A single tryptophan sits in the sequence of FliS, a flagellar secretion chaperone from Eubacteriales. It lies on the last helix, among leucines and alanines, at the site this 87-residue minibinder was modelled against. All the structures and binding effects described here were computed, and none was measured in a laboratory.

The target: MGLANPYLQYQHNAVQSANPGDLVIMLFDGLIKYLKIAINAIEENDISNSNNALVRSQDIIDYLNNTLDMQFELSRNLSSLYDFMKGQLISANIKKETELVEEVLGLAAEMRDTWRQALQLAKTQE

The starting binder: SMTLKKVFRQVYAQVFGVDEDEVSDDEDLELYKEVFIEQLAKHIKGIKNYDDMKEFVLDLYEDLIEDGALDADDFADDDDDDDDDDD

In the starting model, the binder's helix 2 lay across that tryptophan, target W115, with helix 1 alongside. Helix 3 ran over a second FliS surface around L23, L27, Y34 and Y63, and helix 4 touched the target's Y7 and Y10. Each variant was compared with the incumbent, the best design up to that point, which was initially the starting binder.

## Positions 14 and 40

Q14I/L40H was expected to reduce affinity sharply, and was dropped. Binder L40 had nestled among target L74, T114, W115 and A118. Histidine kept most of those neighbors, trading T114 for L78, but put a polar ring in largely hydrophobic surroundings. Meanwhile, I14 could not make the glutamine's hydrogen bond to target N77. Either change could account for the loss.

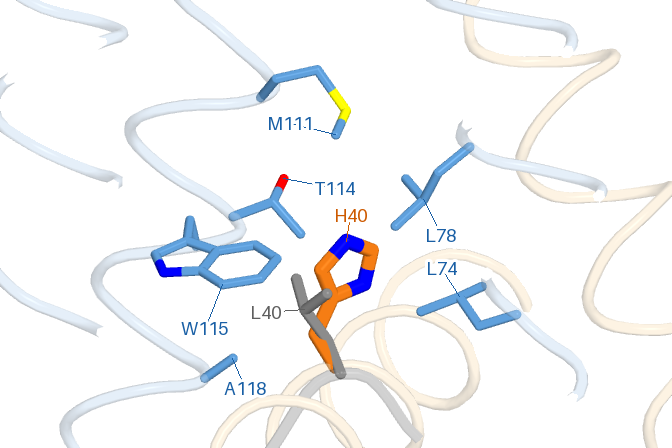
L40H among target L74, L78, W115 and A118, with the old side chain in gray, the new one in orange and target residues in blue. The close-ups each come from a single predicted structure, whose polar contacts are dashed; the text counts only contacts that most of the models share.

## Positions 56 and 64

For F56M/L64I, the prediction was essentially unchanged, so the incumbent stayed. Binder F56 had rested against target L27, I60 and Y63, whereas methionine touched Y63 and N66. I64 reproduced the leucine's contacts with target K33 and Y34. The aromatic ring at 56 appeared dispensable.

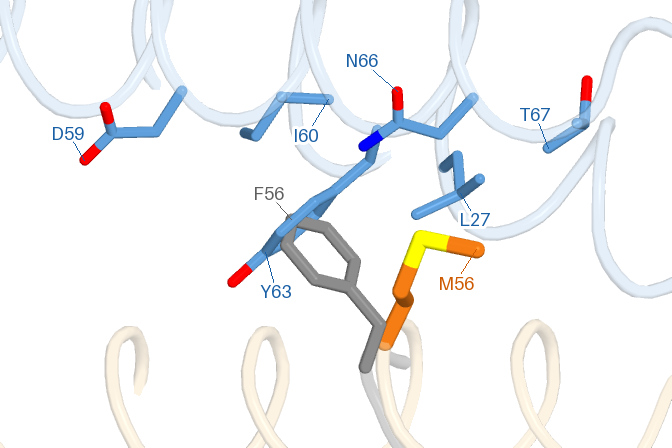
F56M beside target L27, I60, Y63 and N66.

## Positions 54 and 75

K54R/F75Y came out level with the incumbent and was set aside. Arginine preserved the lysine's packing on target V15, Q16 and L23, but hydrogen-bonded to the backbone of V15 and A18 instead of Q16. Binder Y75 kept target Y10 and lost Y7. Both changes conserved much of the original chemistry.

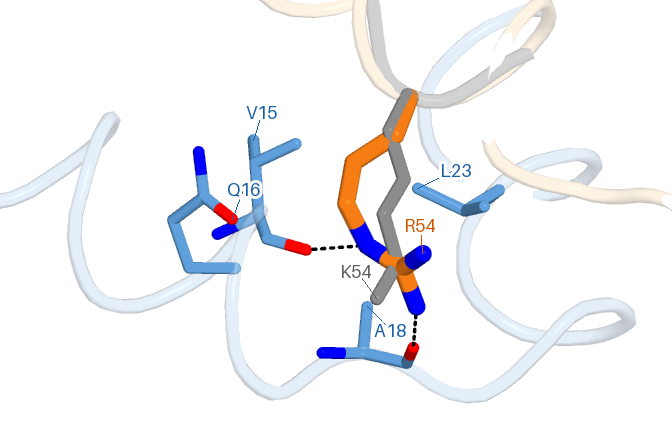
K54R near target V15, Q16, A18 and L23.

## Positions 47 and 67

I47A/D67K had little predicted effect and was not kept. Alanine only grazed target P20, where the isoleucine had packed. Reversing the charge at 67 removed a salt bridge to target R56 and hydrogen bonds to Y34 and N52. New contacts elsewhere, including binder H43 with target F72 and S75, may have compensated.

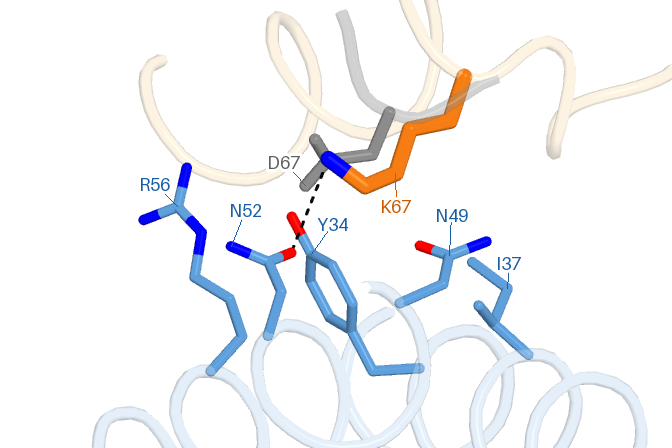
D67K near target Y34, I37, N52 and R56.

## Positions 58 and 82

With L58M/D82E, expected affinity held steady, as did the incumbent. Methionine, another flexible hydrophobic residue, covered target H12 and V15 just as leucine had. Position 82, in the binder's acidic tail, made no lasting contact with either side chain.

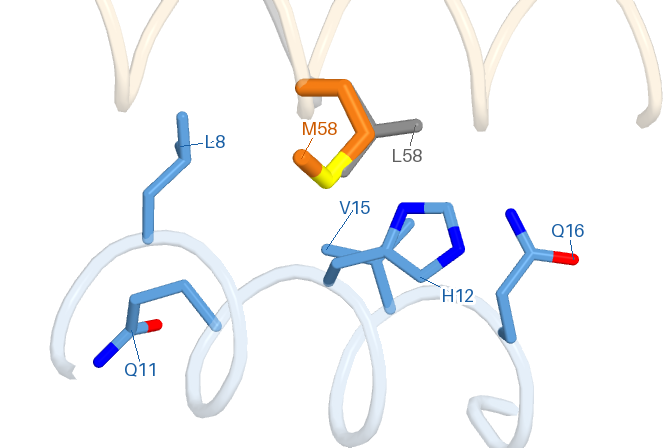
L58M beside target H12 and V15.

## Positions 72 and 82

A72M/D82E was expected to bind about as well as the incumbent, and did not replace it. The longer side chain at 72 reached target Y7, where alanine had no stable partner, and E82 again stayed clear of FliS. Binder T3 and M53 lost contacts elsewhere, so the added reach was not the only difference.

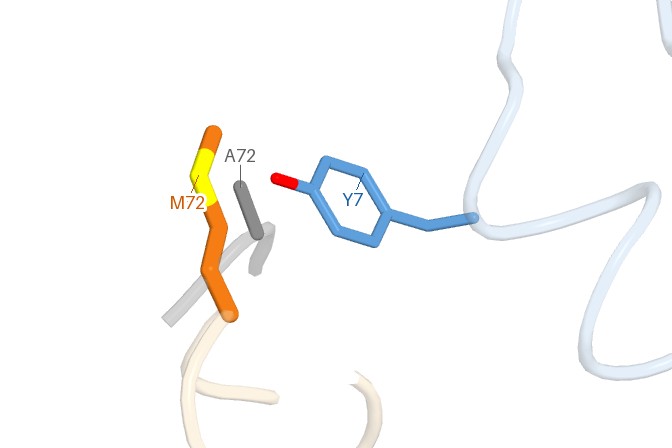
A72M next to target Y7.

## Positions 54 and 64

The predicted effect of K54Q/L64Q was neutral, and neither change was retained. Binder Q54 still lay against target V15 and L23, with its hydrogen bond moved to the backbone of V15. Q64 lost target K33 but kept the packing and backbone hydrogen bond to Y34. Apparently 54 did not need a charge, and 64 could accept a polar group.

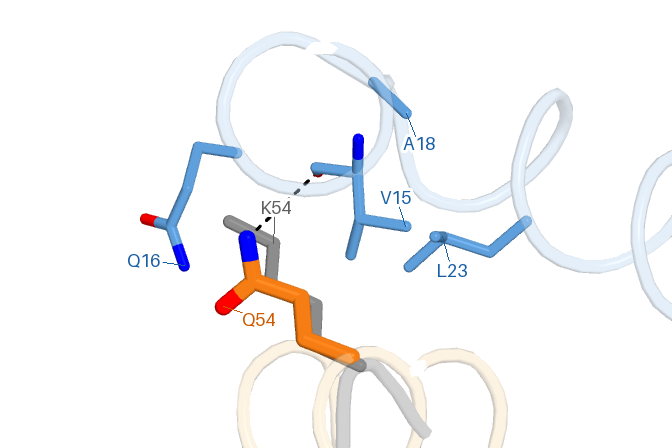
K54Q near target V15, Q16, A18 and L23.

## Positions 7 and 70

V7A/L70F drew even in the prediction, leaving the incumbent in place. Binder V7 had only brushed target N77, while the alanine settled against L81. Phenylalanine at 70 kept target K33 and added Y7. These gains came alongside losses, including the salt bridge between binder D67 and target R56.

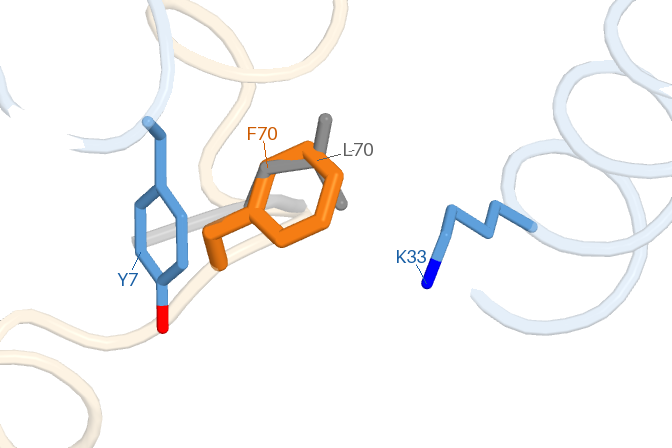
L70F with target Y7 and K33.

## Positions 58 and 81

L58W/D81N was expected to be neither a stronger nor a weaker binder, and was passed over. Tryptophan lay on target Q11 and H12 instead of H12 and V15, suggesting room for bulk but little reward for it. Binder position 81 stayed out of the interface, charged or not.

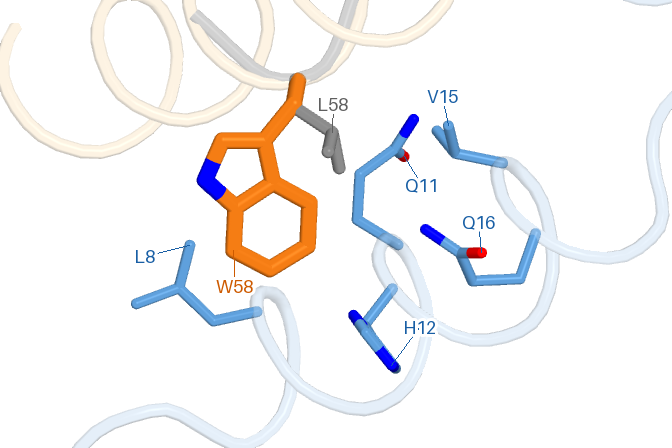
L58W beside target Q11, H12 and V15.

## Positions 8 and 63

Predicted affinity hardly moved with F8M/D63I, and the incumbent stood. Binder F8 had no steady partner on FliS, and methionine merely skimmed target T114. Isoleucine at 63 still leaned on target R56, but the salt bridge and the backbone hydrogen bond to Y34 disappeared. Those polar links seemed less important than they looked.

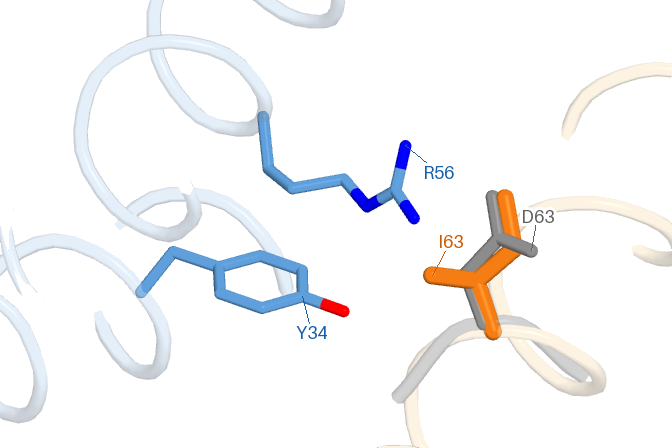
D63I near target Y34 and R56.

## Positions 8 and 61

F8S/Y61W came out behind in the prediction and was discarded. Serine gained a hydrogen bond to target E110, and tryptophan touched target Q11 as the tyrosine had, so these contacts do not explain the decline. Binder L4 and Q14 lost packing on target M111 and E73. Perhaps a large hydrophobic residue at 8 supported helix 1, though W61 could also be responsible.

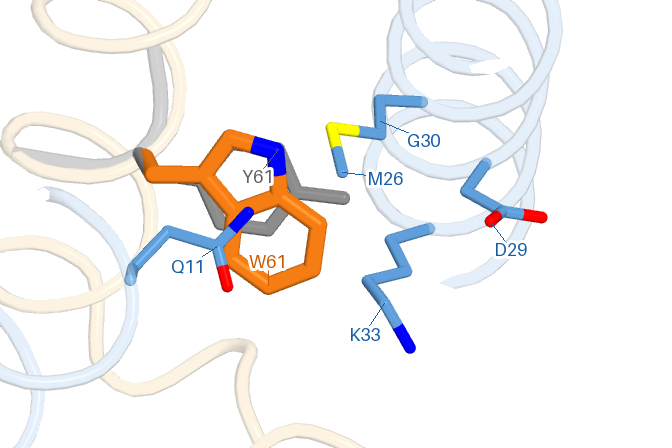
Y61W near target Q11, M26, G30 and K33.

## Positions 58 and 64

The predicted effect of L58P/L64M was negative, so the incumbent remained. Proline gave up target H12 and V15, while M64 left target K33 and Y34 for M26. Proline lacks the backbone NH that a helix needs, and may have distorted helix 3. That would fit the earlier tolerance of methionine and tryptophan at 58, although M64 was not tested separately.

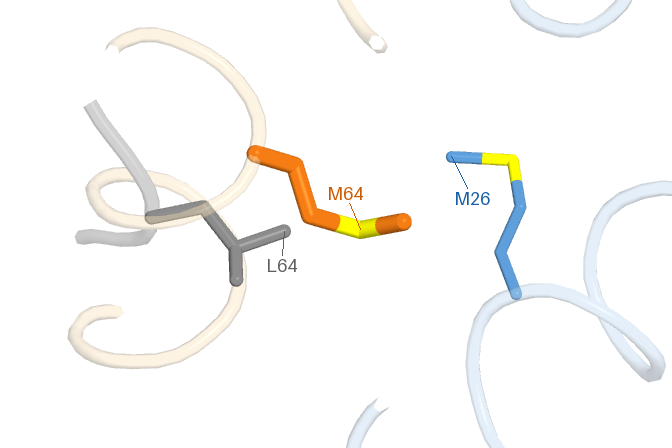
L64M near target M26, with the old binder superimposed on the new pose.

## Positions 70 and 82

L70N/D82W left expected affinity much as it was and was not adopted. Asparagine lost the leucine's contact with target K33, and even tryptophan found no steady partner from the binder's tail. Binder Y61 picked up a hydrogen bond to the backbone of target G30. Position 70 appeared to contribute little.

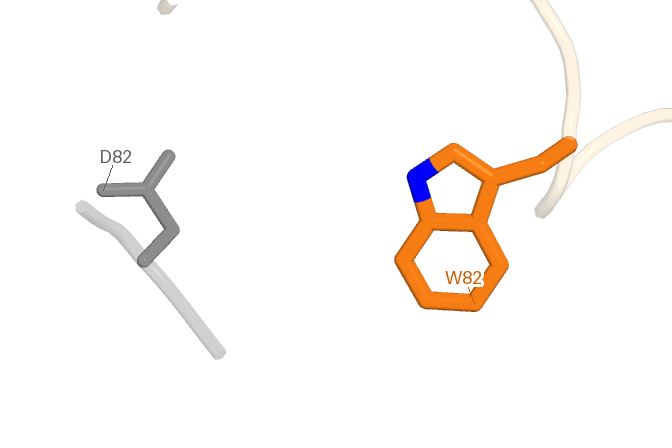
D82W, with the old binder superimposed on the new pose and no target residue close enough to draw.

## Positions 70 and 82 again

For L70I/D82G, the prediction was a tie, and the incumbent stayed on. Isoleucine touched both target Y7 and K33, as phenylalanine had, while glycine at 82 made no stable contact. Once more, extra hydrophobic contact from this binder loop came with no clear benefit.

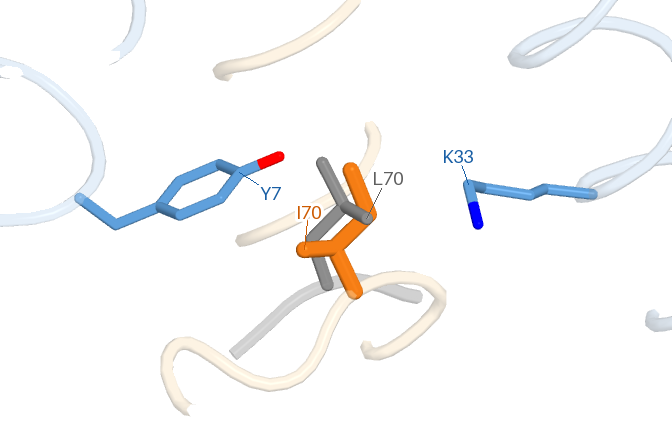
L70I with target Y7 and K33.

## Positions 43 and 53

H43Y/M53L was expected to enhance affinity and became the incumbent. Binder H43 had packed against target L68 and W115. Tyrosine kept W115, exchanged L68 for D69 and F72, and hydrogen-bonded to the backbone of D69. Its longer, hydroxyl-tipped ring plausibly suited the span between the tryptophan and that target loop.

Leucine at 53 kept target L23 and Y63 and gained L27 in place of V24 and T67, remaining a hydrophobic residue on a hydrophobic patch. The two changes arrived together, so neither can take sole credit.

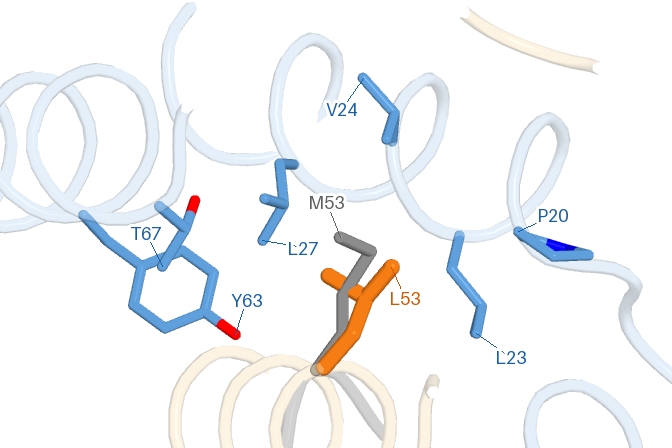
M53L among target L23, V24, L27, Y63 and T67.

## Positions 63 and 70

D63S/L70K came out even with the new incumbent in the prediction and was left behind. Serine replaced the salt bridge to target R56 with a hydrogen bond and preserved the backbone link to Y34. K70 made no steady contact, and binder D74 lost its salt bridge to target K33. Again, this polar edge seemed forgiving.

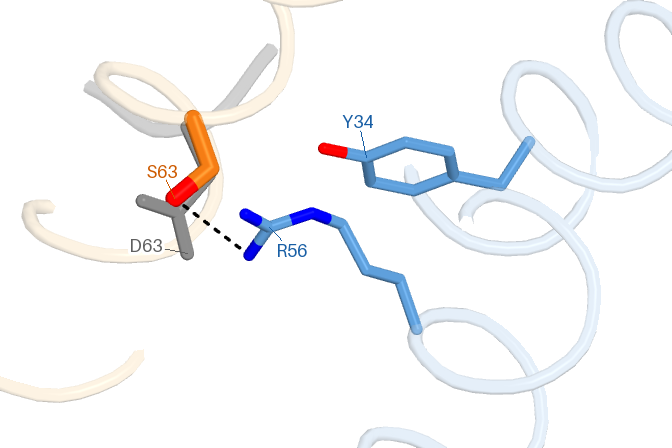
D63S near target Y34 and R56.

## Positions 33 and 44

K33R/I44K was expected to be a weaker binder, and the incumbent was kept. Binder R33 gained hydrogen bonds to target T114 and Q117, but K44 abandoned the isoleucine's packing on target W115, A118 and L119. Neighboring binder Y43 also lost its bond to target D69. The likeliest reading is that a charged side chain could not settle on this nonpolar surface, and the new hydrogen bonds did not make up for it.

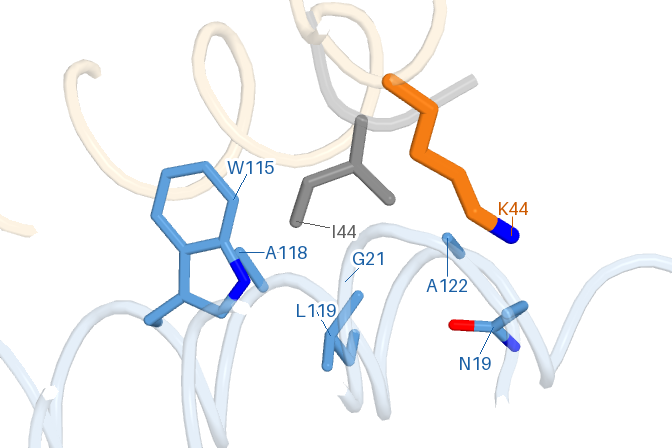
I44K near target W115, A118, L119 and A122.

## Positions 56 and 60

The predicted effect of F56A/L60V was positive, and this variant took over as incumbent. Binder A56 kept only target Y63 of the phenylalanine's partners. V60 held on to target L27 and I60, exchanging Y34 for Y63, so it touched the same residues F56 once had.

Shrinking two side chains a helical turn apart may have let helix 3 sit more comfortably, though their separate effects are unknown. Helix 2 also gained contacts, with binder F36, L40 and I44 reaching target M111, L78 and G21, respectively.

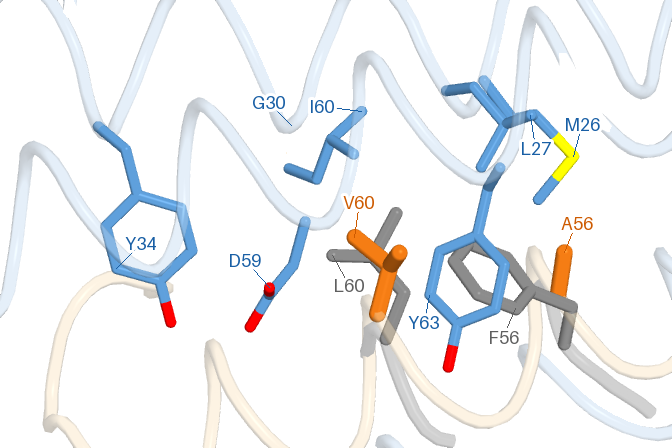
F56A/L60V near target L27, Y34, I60 and Y63.

## Positions 8 and 11

F8T/V11W came out far behind in the prediction and was rejected. Binder V11 had fitted against target L74 and N77, but tryptophan made no steady contact, and binder Q14 lost its hold on target E73 and N77. The bulky ring may have displaced helix 1. T8, which lost a faint contact with target T114, may share the blame, since the variant with serine there also fell behind.

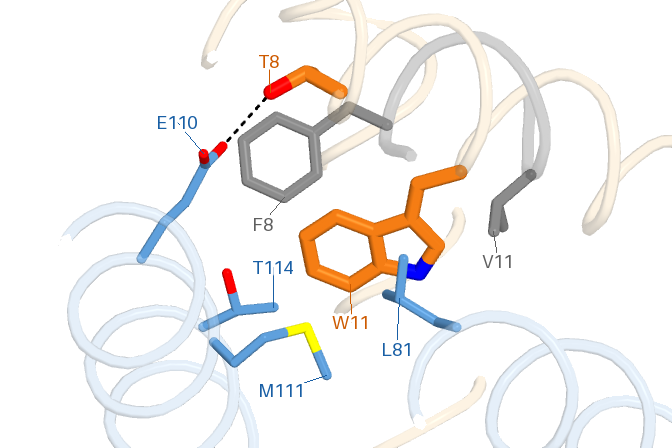
F8T/V11W near target L81, E110, M111 and T114, with the old binder superimposed on the new pose.

## What FliS wants from a binder

The best design carried H43Y/M53L/F56A/L60V. It was expected to be a stronger binder than the starting design, and its interface was predicted with confidence.

Its sequence: SMTLKKVFRQVYAQVFGVDEDEVSDDEDLELYKEVFIEQLAKYIKGIKNYDDLKEAVLDVYEDLIEDGALDADDFADDDDDDDDDDD

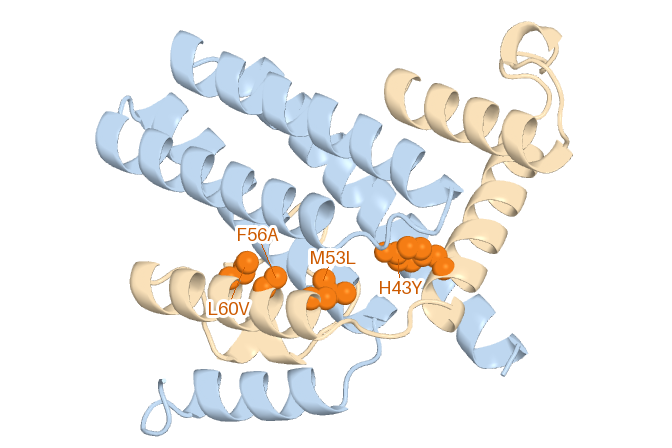
The final complex, with the target in pale blue, the binder in pale orange and the changed side chains as orange spheres.

Because every variant paired two changes, preferences at single positions remain inferences. The predictions favor a hydrophobic face on helix 2, with binder F36, L40 and I44 covering the target's surface around L74, W115 and A118. Beside them, they favor tyrosine at 43, reaching from target W115 to the loop at D69 and F72. On helix 1, they favor a compact V11 and a hydrogen-bonding Q14 at target N77, with a large hydrophobic residue at 8.

On helix 3, the favored set is modest in size and nonpolar: binder L53, A56, V57 and V60 against target L23, L27, I60 and Y63. Binder positions 54, 63, 67 and 70, and the tail positions 81 and 82, tolerated varied chemistry, even when salt bridges were lost.

The predictions argue against polar or charged residues at binder 40 and 44, small polar ones at 8, a bulky ring at 11 and proline within helix 3. Overall, they favor well-fitted hydrophobic packing over extra bulk or additional contacts at the rim.